User: The target is a helix-turn-helix transcriptional regulator.

Target sequence: MLLKSKSETKEKDEKETTVYSTETSYGKKLNLSPNEKLKLVDSLTPREKETFFILLGGYSLKEAAKKLNIRYSTVNTYQTAIYKKLNVNSRAELIINFRDLWEPREE

Starting minibinder sequence: NKKLKKLKRKLKRKIKRFIKKAKRYVKKKLPKKAAKKAKKKLKKLRKKFLKRLAKALSESIARFILSIARFMIRFLVLREISKYQEQKKKQQQ

Modelled complex:
């Protein structure tokens, strides 16, 4: 974690900004453009990309393993790799930083 | 299972339609060489997901395969356009 939140002041955004990210109640918000986010997701292997989609959709790892027909331990490994490659530490952080790229549009 | 077979045919047509629309879109948004490359990747993606759909054992799994396919097709299009925009910026520097 490159940015550390000081003691939180509830009244105001108390953090001096850095180059990397800001903390929120759901985790750190990365300072990435949409194209930078697409580039990071592209670094995932095909199976990691599919797991990434499943995680964004709110499925459990158990459901993911079942739907992908793989072992739970394998899905867990994919999650770890995804978090590392996308520079997030939790599912909440994954969602706040990446879900808006994949939101369905009407057509 | 007749119900599952009917659903698979419907979803197969949807995947083919998504791919066709994506091919049209990349042809419109990208120059000839980049569009050709993107279309080749879309053909591979179509083949992959139609194969997985054929193997699906339930309606739930079949619908899930469709949702992943839609997501992956959209991602591929967005990424290929992003790559072209990056390349164009580098040529201007």
């Amino acid at each position: 974690m490159l940015l550390k939140s000081k003691s939180e002041t509830k009244e105001k955004d108390e953090k001096e900004t850095t180059v990397y990210s800001t903390e929120t109640s759901y985790g750190k918000k990365l300072n990435l453009s949409p194209n930078e986010k697409l580039k990071l997701v592209d670094s995932l292997t095909p199976r990691e990309k599919e797991t990434f989609f499943i995680l964004l959709g709110g499925y459990s790892l158990k459901e993911a393993a079942k739907k992908l027909n793989i072992r739970y331990s394998t899905v867990n490994t994919y999650q770890t790799a995804i978090y590392k490659k996308l520079n997030v530490n939790s599912r909440a952080e994954l969602i706040i930083n990446f879900r808006d790229l994949w939101e369905p549009r009407e057509e | 299972n007749k119900k599952l077979k009917k659903l698979k045919r419907k979803l197969k047509r949807k995947i083919k339609r998504f791919i066709k629309k994506a091919k049209r879109y990349v042809k419109k948004k990208l120059p000839k060489k980049a569009a050709k490359k993107a279309k080749k990747k879309l053909k591979k993606l179509r083949k992959k997901f139609l194969k997985r759909l054929a193997k699906a054992l339930s309606e739930s799994i079949a619908r899930f395969i469709l949702s992943i396919a839609r997501f992956m097709i959209r991602f591929l299009v967005l990424r290929e356009i992003s790559k072209y925009q990056e390349q164009k910026k580098k040529q201007q520097q």

Advisor: All structures and outcomes here are model predictions, not experimental measurements.

User: What happens with methionine in place of the binder's Phe75?

Advisor: Phe75, on helix 3, lies against the target's Leu38, Val41, Asp42, Lys49 and Trp102. Predicted affinity is essentially unchanged. Methionine touches target Leu101 instead, which suggests that this site does not need an aromatic ring. The starting sequence remains the working design.

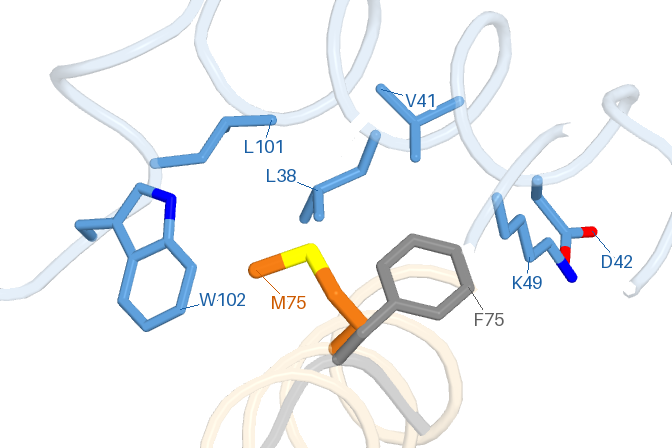
Methionine (orange) in place of Phe75 (gray), with target Leu38, Val41, Asp42, Lys49, Leu101 and Trp102 in blue. Here and below, any dashes link polar atoms that lie close in one sampled model; some don't hold up in repeat predictions, and the text doesn't count them.

User: And aspartate in place of Arg79?

Advisor: Arg79, a turn further along, touches target Leu38 and Lys39 and forms a salt bridge with Asp42. This design is predicted to bind far worse, so the edit is dropped. The model cannot place the binder reliably, though repulsion between the new carboxylate and Asp42 is a plausible cause.

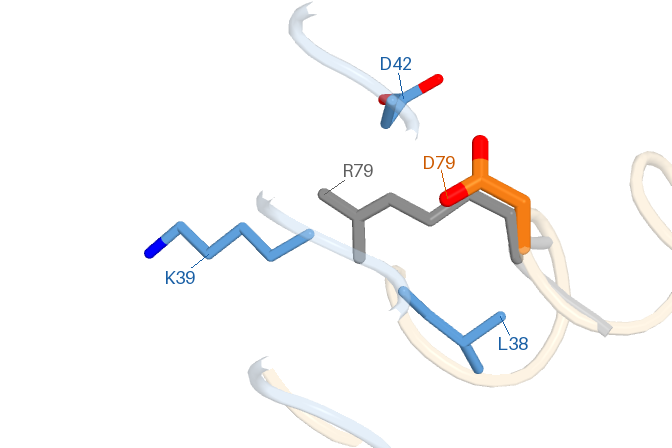
Aspartate in place of Arg79, overlaid on the earlier pose beside target Leu38, Lys39 and Asp42.

User: What about valine in place of Ile68, with tyrosine in place of Ser82?

Advisor: On helix 3, Ile68 rests against target Glu50, and Ser82 hydrogen-bonds to target Asn35. The predicted effect is negative. Valine meets target Phe53, tyrosine covers target Pro34, Asn35 and Leu38, and binder Glu86 takes over hydrogen bonding to Asn35. Either edit could be responsible, and neither is kept.

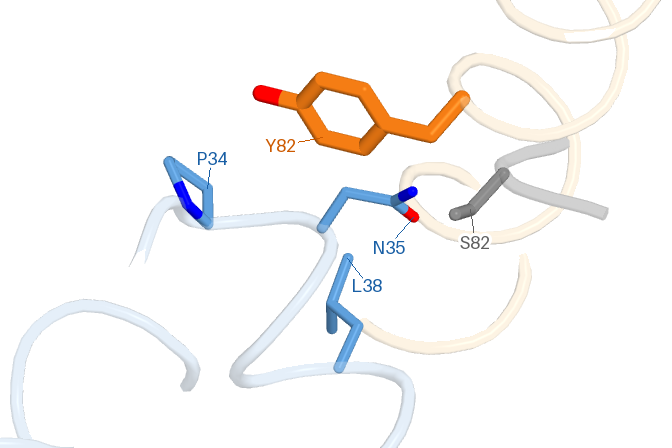
Tyrosine in place of Ser82, near target Pro34, Asn35 and Leu38.

User: How does tryptophan in place of Arg79 fare?

Advisor: The arginine pairs with target Asp42 and lies along Leu38 and Lys39. Predicted affinity falls steeply, and Arg79 stays. No dependable binding arrangement emerges, but a broad, rigid ring may fit poorly where a flexible chain sits.

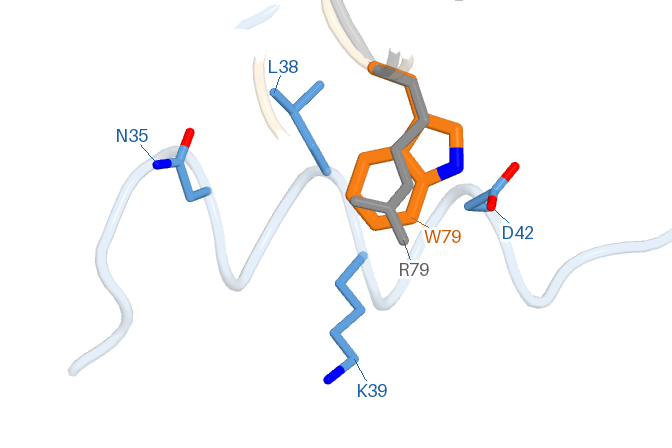
Tryptophan in place of Arg79, overlaid on the earlier pose with target Asn35, Leu38, Lys39 and Asp42.

User: What does lysine in place of Ser67 do?

Advisor: Ser67, on helix 3, makes no consistent contact with the target. The design is predicted to bind better. Lysine reaches target Phe53, probably laying its long hydrocarbon stem against a ring too distant for serine. Lys67 joins the working design.

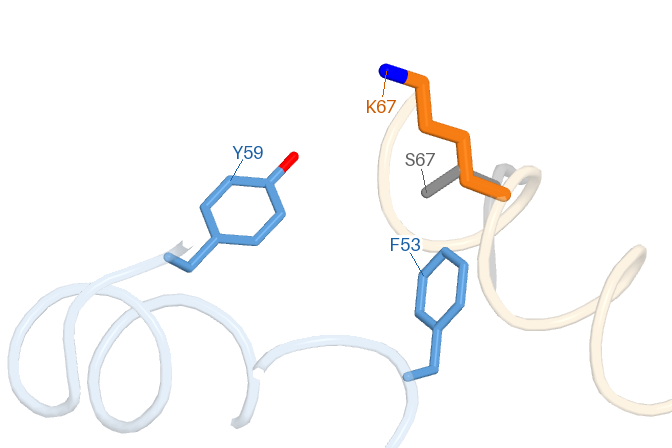
Lysine in place of Ser67, with target Phe53 and Tyr59.

User: And isoleucine in place of Arg79?

Advisor: Arg79 still touches target Leu38 and Lys39 and bridges to Asp42. The predicted effect is strongly negative, and the binder's position becomes uncertain. In this sequence, losing the arginine's reach and charge pairing may go uncompensated. The working design is unchanged.

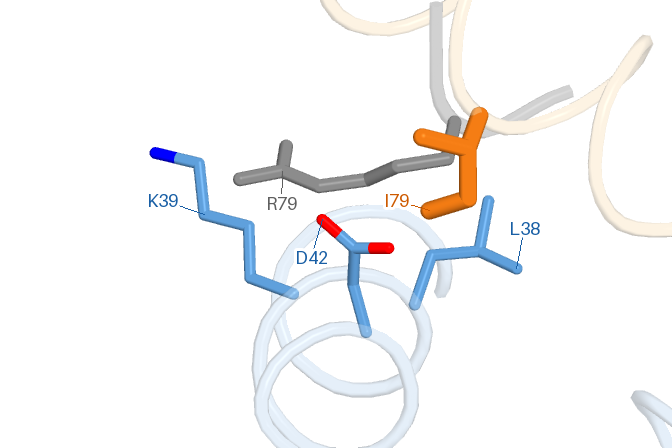
Isoleucine in place of Arg79, beside target Leu38, Lys39 and Asp42.

User: What about leucine in place of Phe75?

Advisor: In the working design, the ring contacts target Leu38, Val41, Asp42 and Lys49. Predicted affinity rises. Leucine settles against target Val41, Lys49 and Trp102, and its compact, branched shape may supply nonpolar contact without crowding Asp42. Leu75 is carried forward.

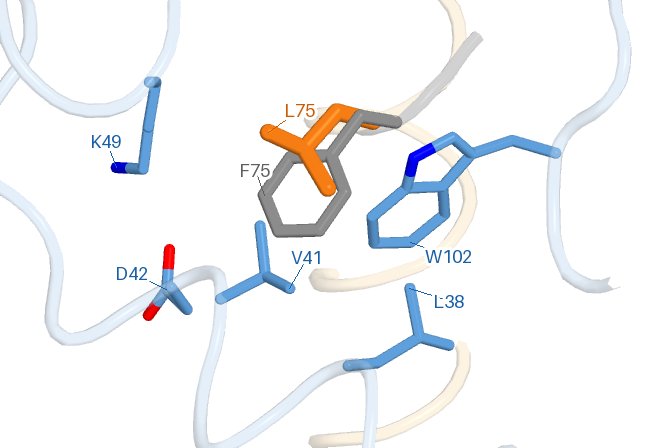
Leucine in place of Phe75, among target Leu38, Val41, Asp42, Lys49 and Trp102.

User: What comes of isoleucine in place of Gln85?

Advisor: Gln85, late in helix 3, only grazes target Asn35. By the model, this design is less likely to bind. Isoleucine finds no lasting partner, so a polar side chain may suit this edge of the interface better. Gln85 stays.

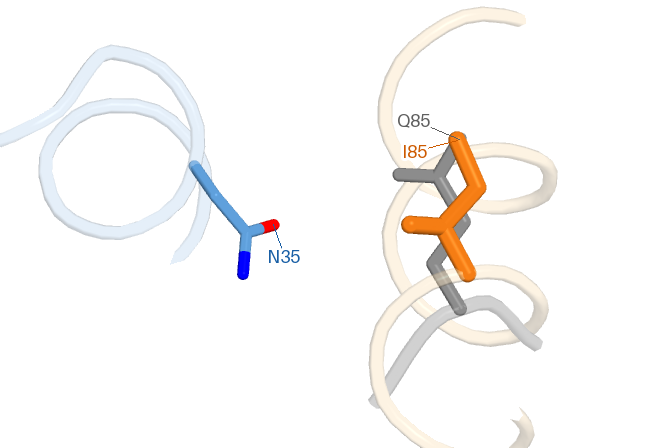
Isoleucine in place of Gln85, near target Asn35.

User: How about tyrosine in place of Phe49, together with isoleucine in place of Arg79?

Advisor: Phe49, on helix 2, brushes target Glu50, while Arg79 contacts target Leu38 and Lys39 and pairs with Asp42. The predicted effect is positive, and both edits enter the working design. Tyrosine hydrogen-bonds to Glu50, isoleucine rests against Asp42, and binder Lys83 now supplies the salt bridge to Asp42.

That substitute bridge may explain why isoleucine is accommodated here despite its large predicted cost earlier. Both Tyr49 and Leu75 are new since that design, however, so no single edit can take the credit.

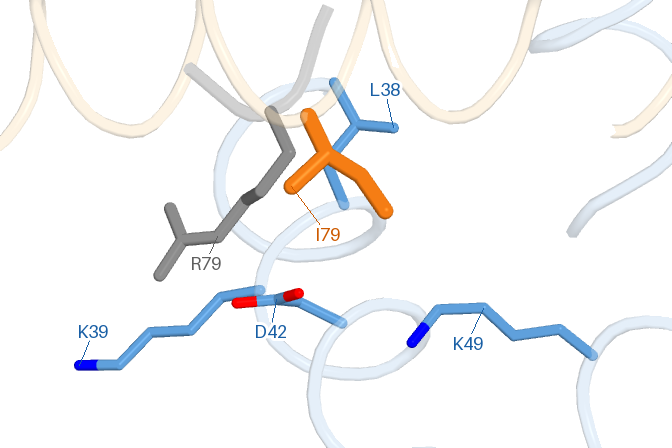
Isoleucine in place of Arg79, with target Leu38, Lys39, Asp42 and Lys49.

User: What if phenylalanine returns in place of Leu75?

Advisor: Leu75 now sits against target Val41 and Lys49. The reversal is predicted to bind far worse. The ring adds target Leu38 and Asp42 to those contacts, and binder Ile79 also reaches Leu38, but binder Met72 loses target Glu50. The extra bulk may disturb neighboring packing, so touching more residues need not mean a better fit. Leu75 is retained.

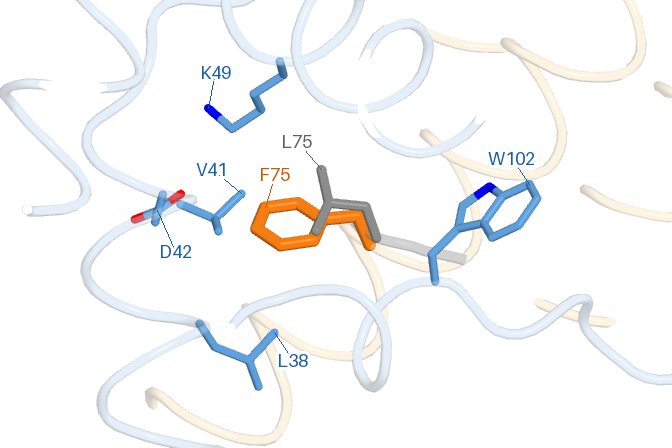
Phenylalanine in place of Leu75, among target Leu38, Val41, Asp42, Lys49 and Trp102.

User: And histidine in place of Gln85?

Advisor: Here Gln85 hydrogen-bonds to target Asn35. Predicted affinity holds about level. Histidine has no regular contact, while binder Tyr49 and Arg74 gain packing against target Glu50 and Trp102, respectively. The hydrogen bond appears dispensable when the replacement is polar. The working design keeps glutamine.

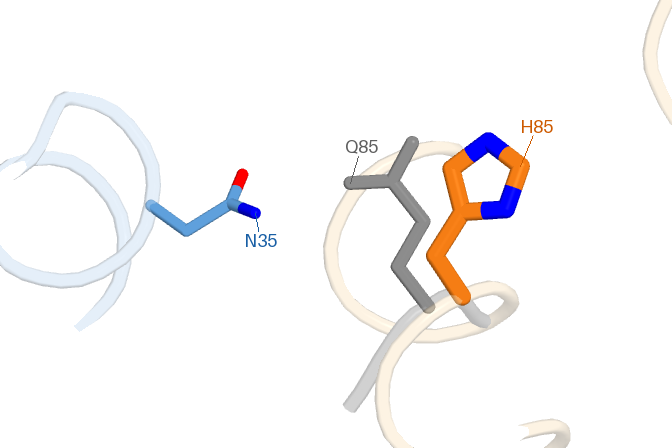
Histidine in place of Gln85, near target Asn35.

User: What does lysine in place of Ile79 do?

Advisor: Ile79 leans on target Asp42. The model makes this design far less likely to bind. Lysine forms its own salt bridge with Asp42, but binder Lys83 loses that pairing and binder Met72 leaves target Glu50. The new charge seems to compete for a partner already served, at some cost to nearby packing. Ile79 stays.

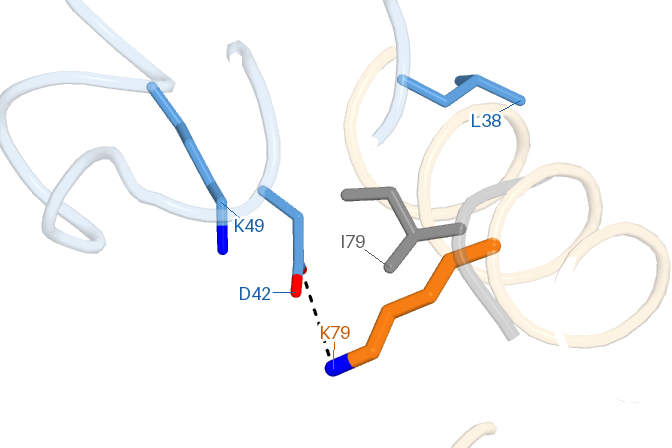
Lysine in place of Ile79, with target Leu38, Asp42 and Lys49.

User: What about isoleucine in place of Phe71, plus valine in place of Ile79?

Advisor: Phe71, on helix 3, nestles among the target's aromatic Phe52, Phe53 and Trp102, and Ile79 touches target Asp42. Predicted affinity falls sharply, with no trustworthy structure to inspect. Both edits shrink side chains and may leave gaps, but their effects cannot be separated. Neither is kept.

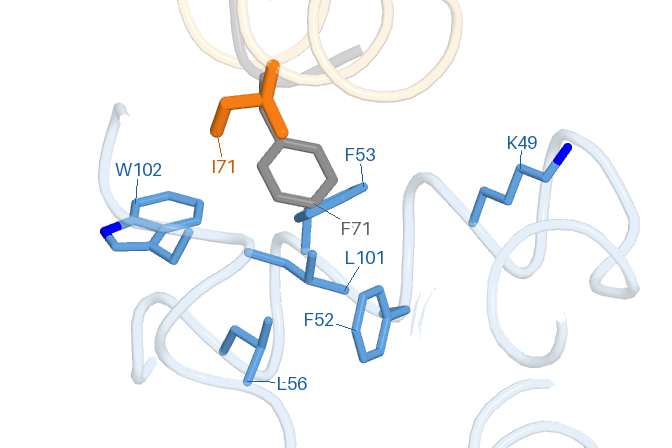
Isoleucine in place of Phe71, with target residues including Phe52, Phe53 and Trp102.

User: And asparagine in place of Phe64, with tyrosine in place of Met72?

Advisor: Both are on helix 3, where Phe64 contacts target Phe53, Ile54, Tyr59 and Lys67, and Met72 lies across target Lys49 and Glu50. The pair is predicted to bind far worse and is set aside. The modelled complex is too uncertain to give contacts. Losing a large nonpolar surface, forcing a ring into methionine's space, or both could be the cause.

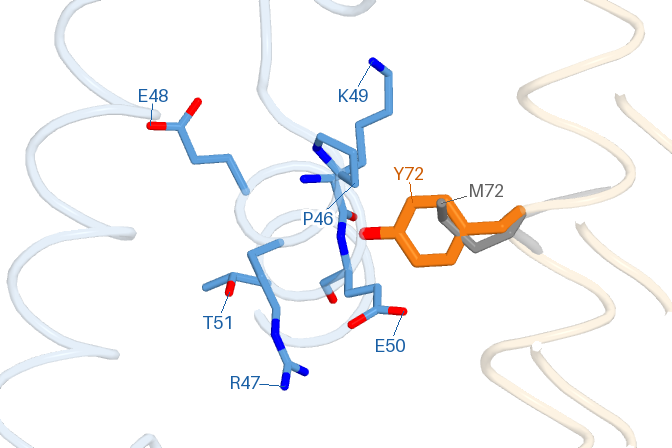
Tyrosine in place of Met72, overlaid on the earlier pose beside target Pro46 through Thr51.

User: How does aspartate in place of Leu75 fare?

Advisor: The leucine touches target Val41 and Lys49. The predicted effect is large and negative. Aspartate forms a salt bridge with Lys49 and, like binder Arg74, gains contact with target Trp102, but it no longer reaches Val41. The ion pair probably cannot repay the cost of stripping water from a charge in a partly nonpolar site. Leu75 remains.

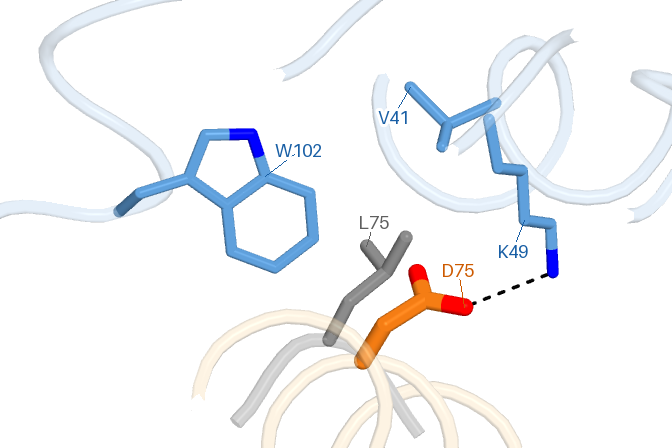
Aspartate in place of Leu75, with target Val41, Lys49 and Trp102.

User: What happens with leucine in place of Ile65?

Advisor: Ile65, on helix 3, has no persistent target contact. Predicted affinity rises, and Leu65 joins the working design. Leucine only skims target Leu68, but binder Ile61 now meets target Lys67 and binder Ile68 meets target Leu68. Binder Lys48 loses its salt bridge to target Glu50. The benefit may be indirect, with this part of the helix seating more closely.

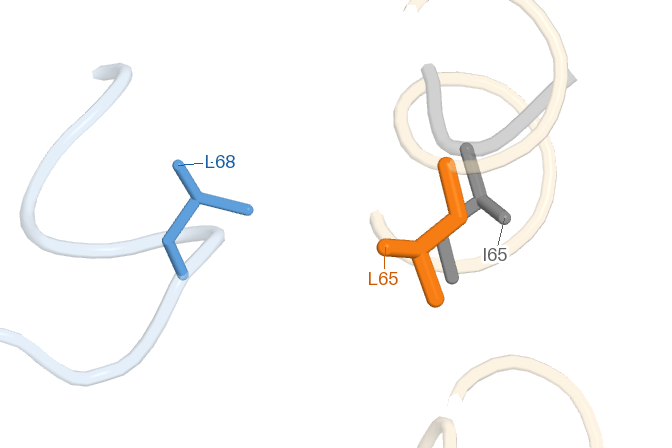
Leucine in place of Ile65, near target Leu68.

User: And methionine in place of Phe64?

Advisor: Phe64 now spans target Ile54, Tyr59, Ala64, Lys67 and Leu68. The design is predicted to bind worse, so Phe64 stays. Of those partners, methionine retains only Tyr59 and Lys67. Binder Ile61, Ile68 and Ser82 also lose some packing, although binder Ser60 gains a hydrogen bond to target Lys67 and binder Tyr49 presses against target Glu50. A slender chain probably fills this patch less well than a ring.

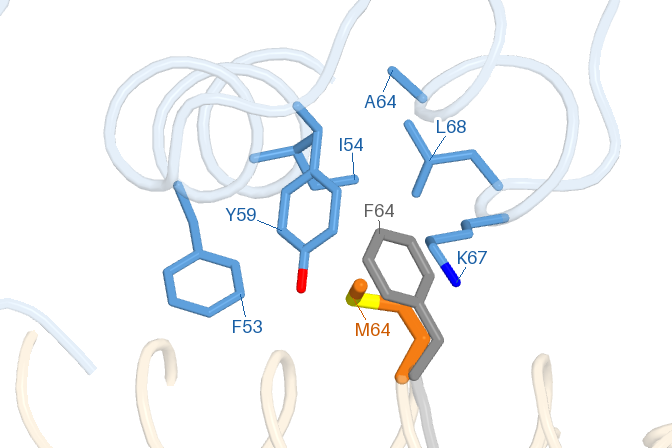
Methionine in place of Phe64, among target Phe53, Ile54, Tyr59, Ala64, Lys67 and Leu68.

User: What about glutamate in place of Lys55?

Advisor: Lys55, on helix 2, has no stable partner on the target. The predicted effect is roughly neutral. Glutamate has none either, which likely explains why reversing the charge matters little, even though binder Leu75 and Leu78 pick up contact with target Trp102. The edit is not carried forward.

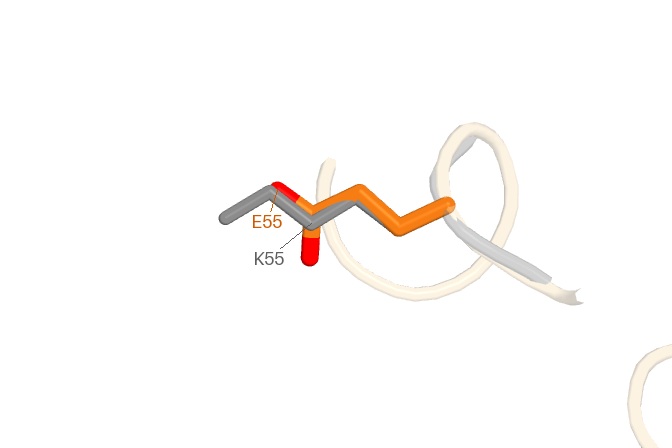
Glutamate in place of Lys55, with no target residue near enough to show.

User: What comes of tyrosine in place of Phe64, with glutamine in place of Arg74?

Advisor: Phe64 covers target Ile54, Tyr59, Ala64, Lys67 and Leu68. Arg74, also on helix 3, hydrogen-bonds to the backbone of target Trp102 and touches Pro104. Predicted affinity falls.

Tyrosine trades target Ala64 and Leu68 for Phe53, and glutamine hardly reaches Trp102. Binder Ile61, Ile68 and Ser82 lose some packing, while binder Tyr49 and Leu78 gain some. The added hydroxyl or the lost backbone bond could each be costly, and neither edit is kept.

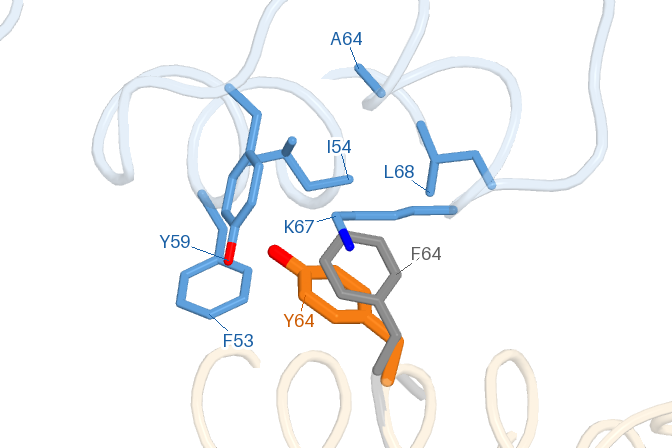
Tyrosine in place of Phe64, among target Phe53, Ile54, Tyr59, Ala64, Lys67 and Leu68.

User: Which design comes out best overall?

Advisor: It is the working design with Tyr49, Leu65, Lys67, Leu75 and Ile79. It is predicted to bind far better than the start, and its interface is modelled with confidence.

Final sequence: NKKLKKLKRKLKRKIKRFIKKAKRYVKKKLPKKAAKKAKKKLKKLRKKYLKRLAKALSESIARFLLKIARFMIRLLVLIEISKYQEQKKKQQQ

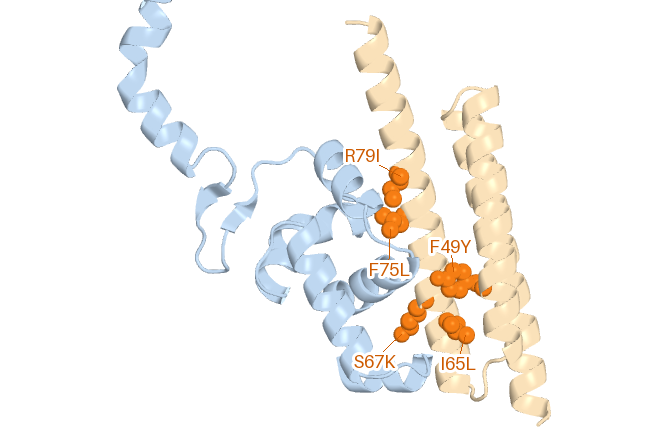
The whole final complex, with the target pale blue, the binder pale orange and side chains that differ from the start as orange spheres.

User: What does this target want from a binder?

Advisor: The predictions favor a largely nonpolar face on helix 3. At binder position 64, they prefer phenylalanine against target Ile54, Tyr59 and Leu68. At 75, they prefer compact leucine against target Val41 and Lys49. Between these, binder Ile68, Phe71 and Met72 cover the target's aromatic cluster and the stems of its Lys49 and Glu50, though those positions change only in paired edits. Lysine at 67 reaches target Phe53, and leucine at 65 seems to help its neighbors pack.

Polar contacts border that face. Binder Tyr49 and Arg52 engage target Glu50, Arg74 bonds to the backbone of target Trp102, Ser82 bonds to target Asn35, and Lys83 pairs with target Asp42. Position 79 depends on context, with isoleucine favored only in the designs that also carry Tyr49 and Leu75.

The predictions disfavor phenylalanine or aspartate at 75, methionine at 64, isoleucine at 85, and aspartate, tryptophan or lysine at 79. They also suggest judging any new salt bridge by the packing and pairing it displaces.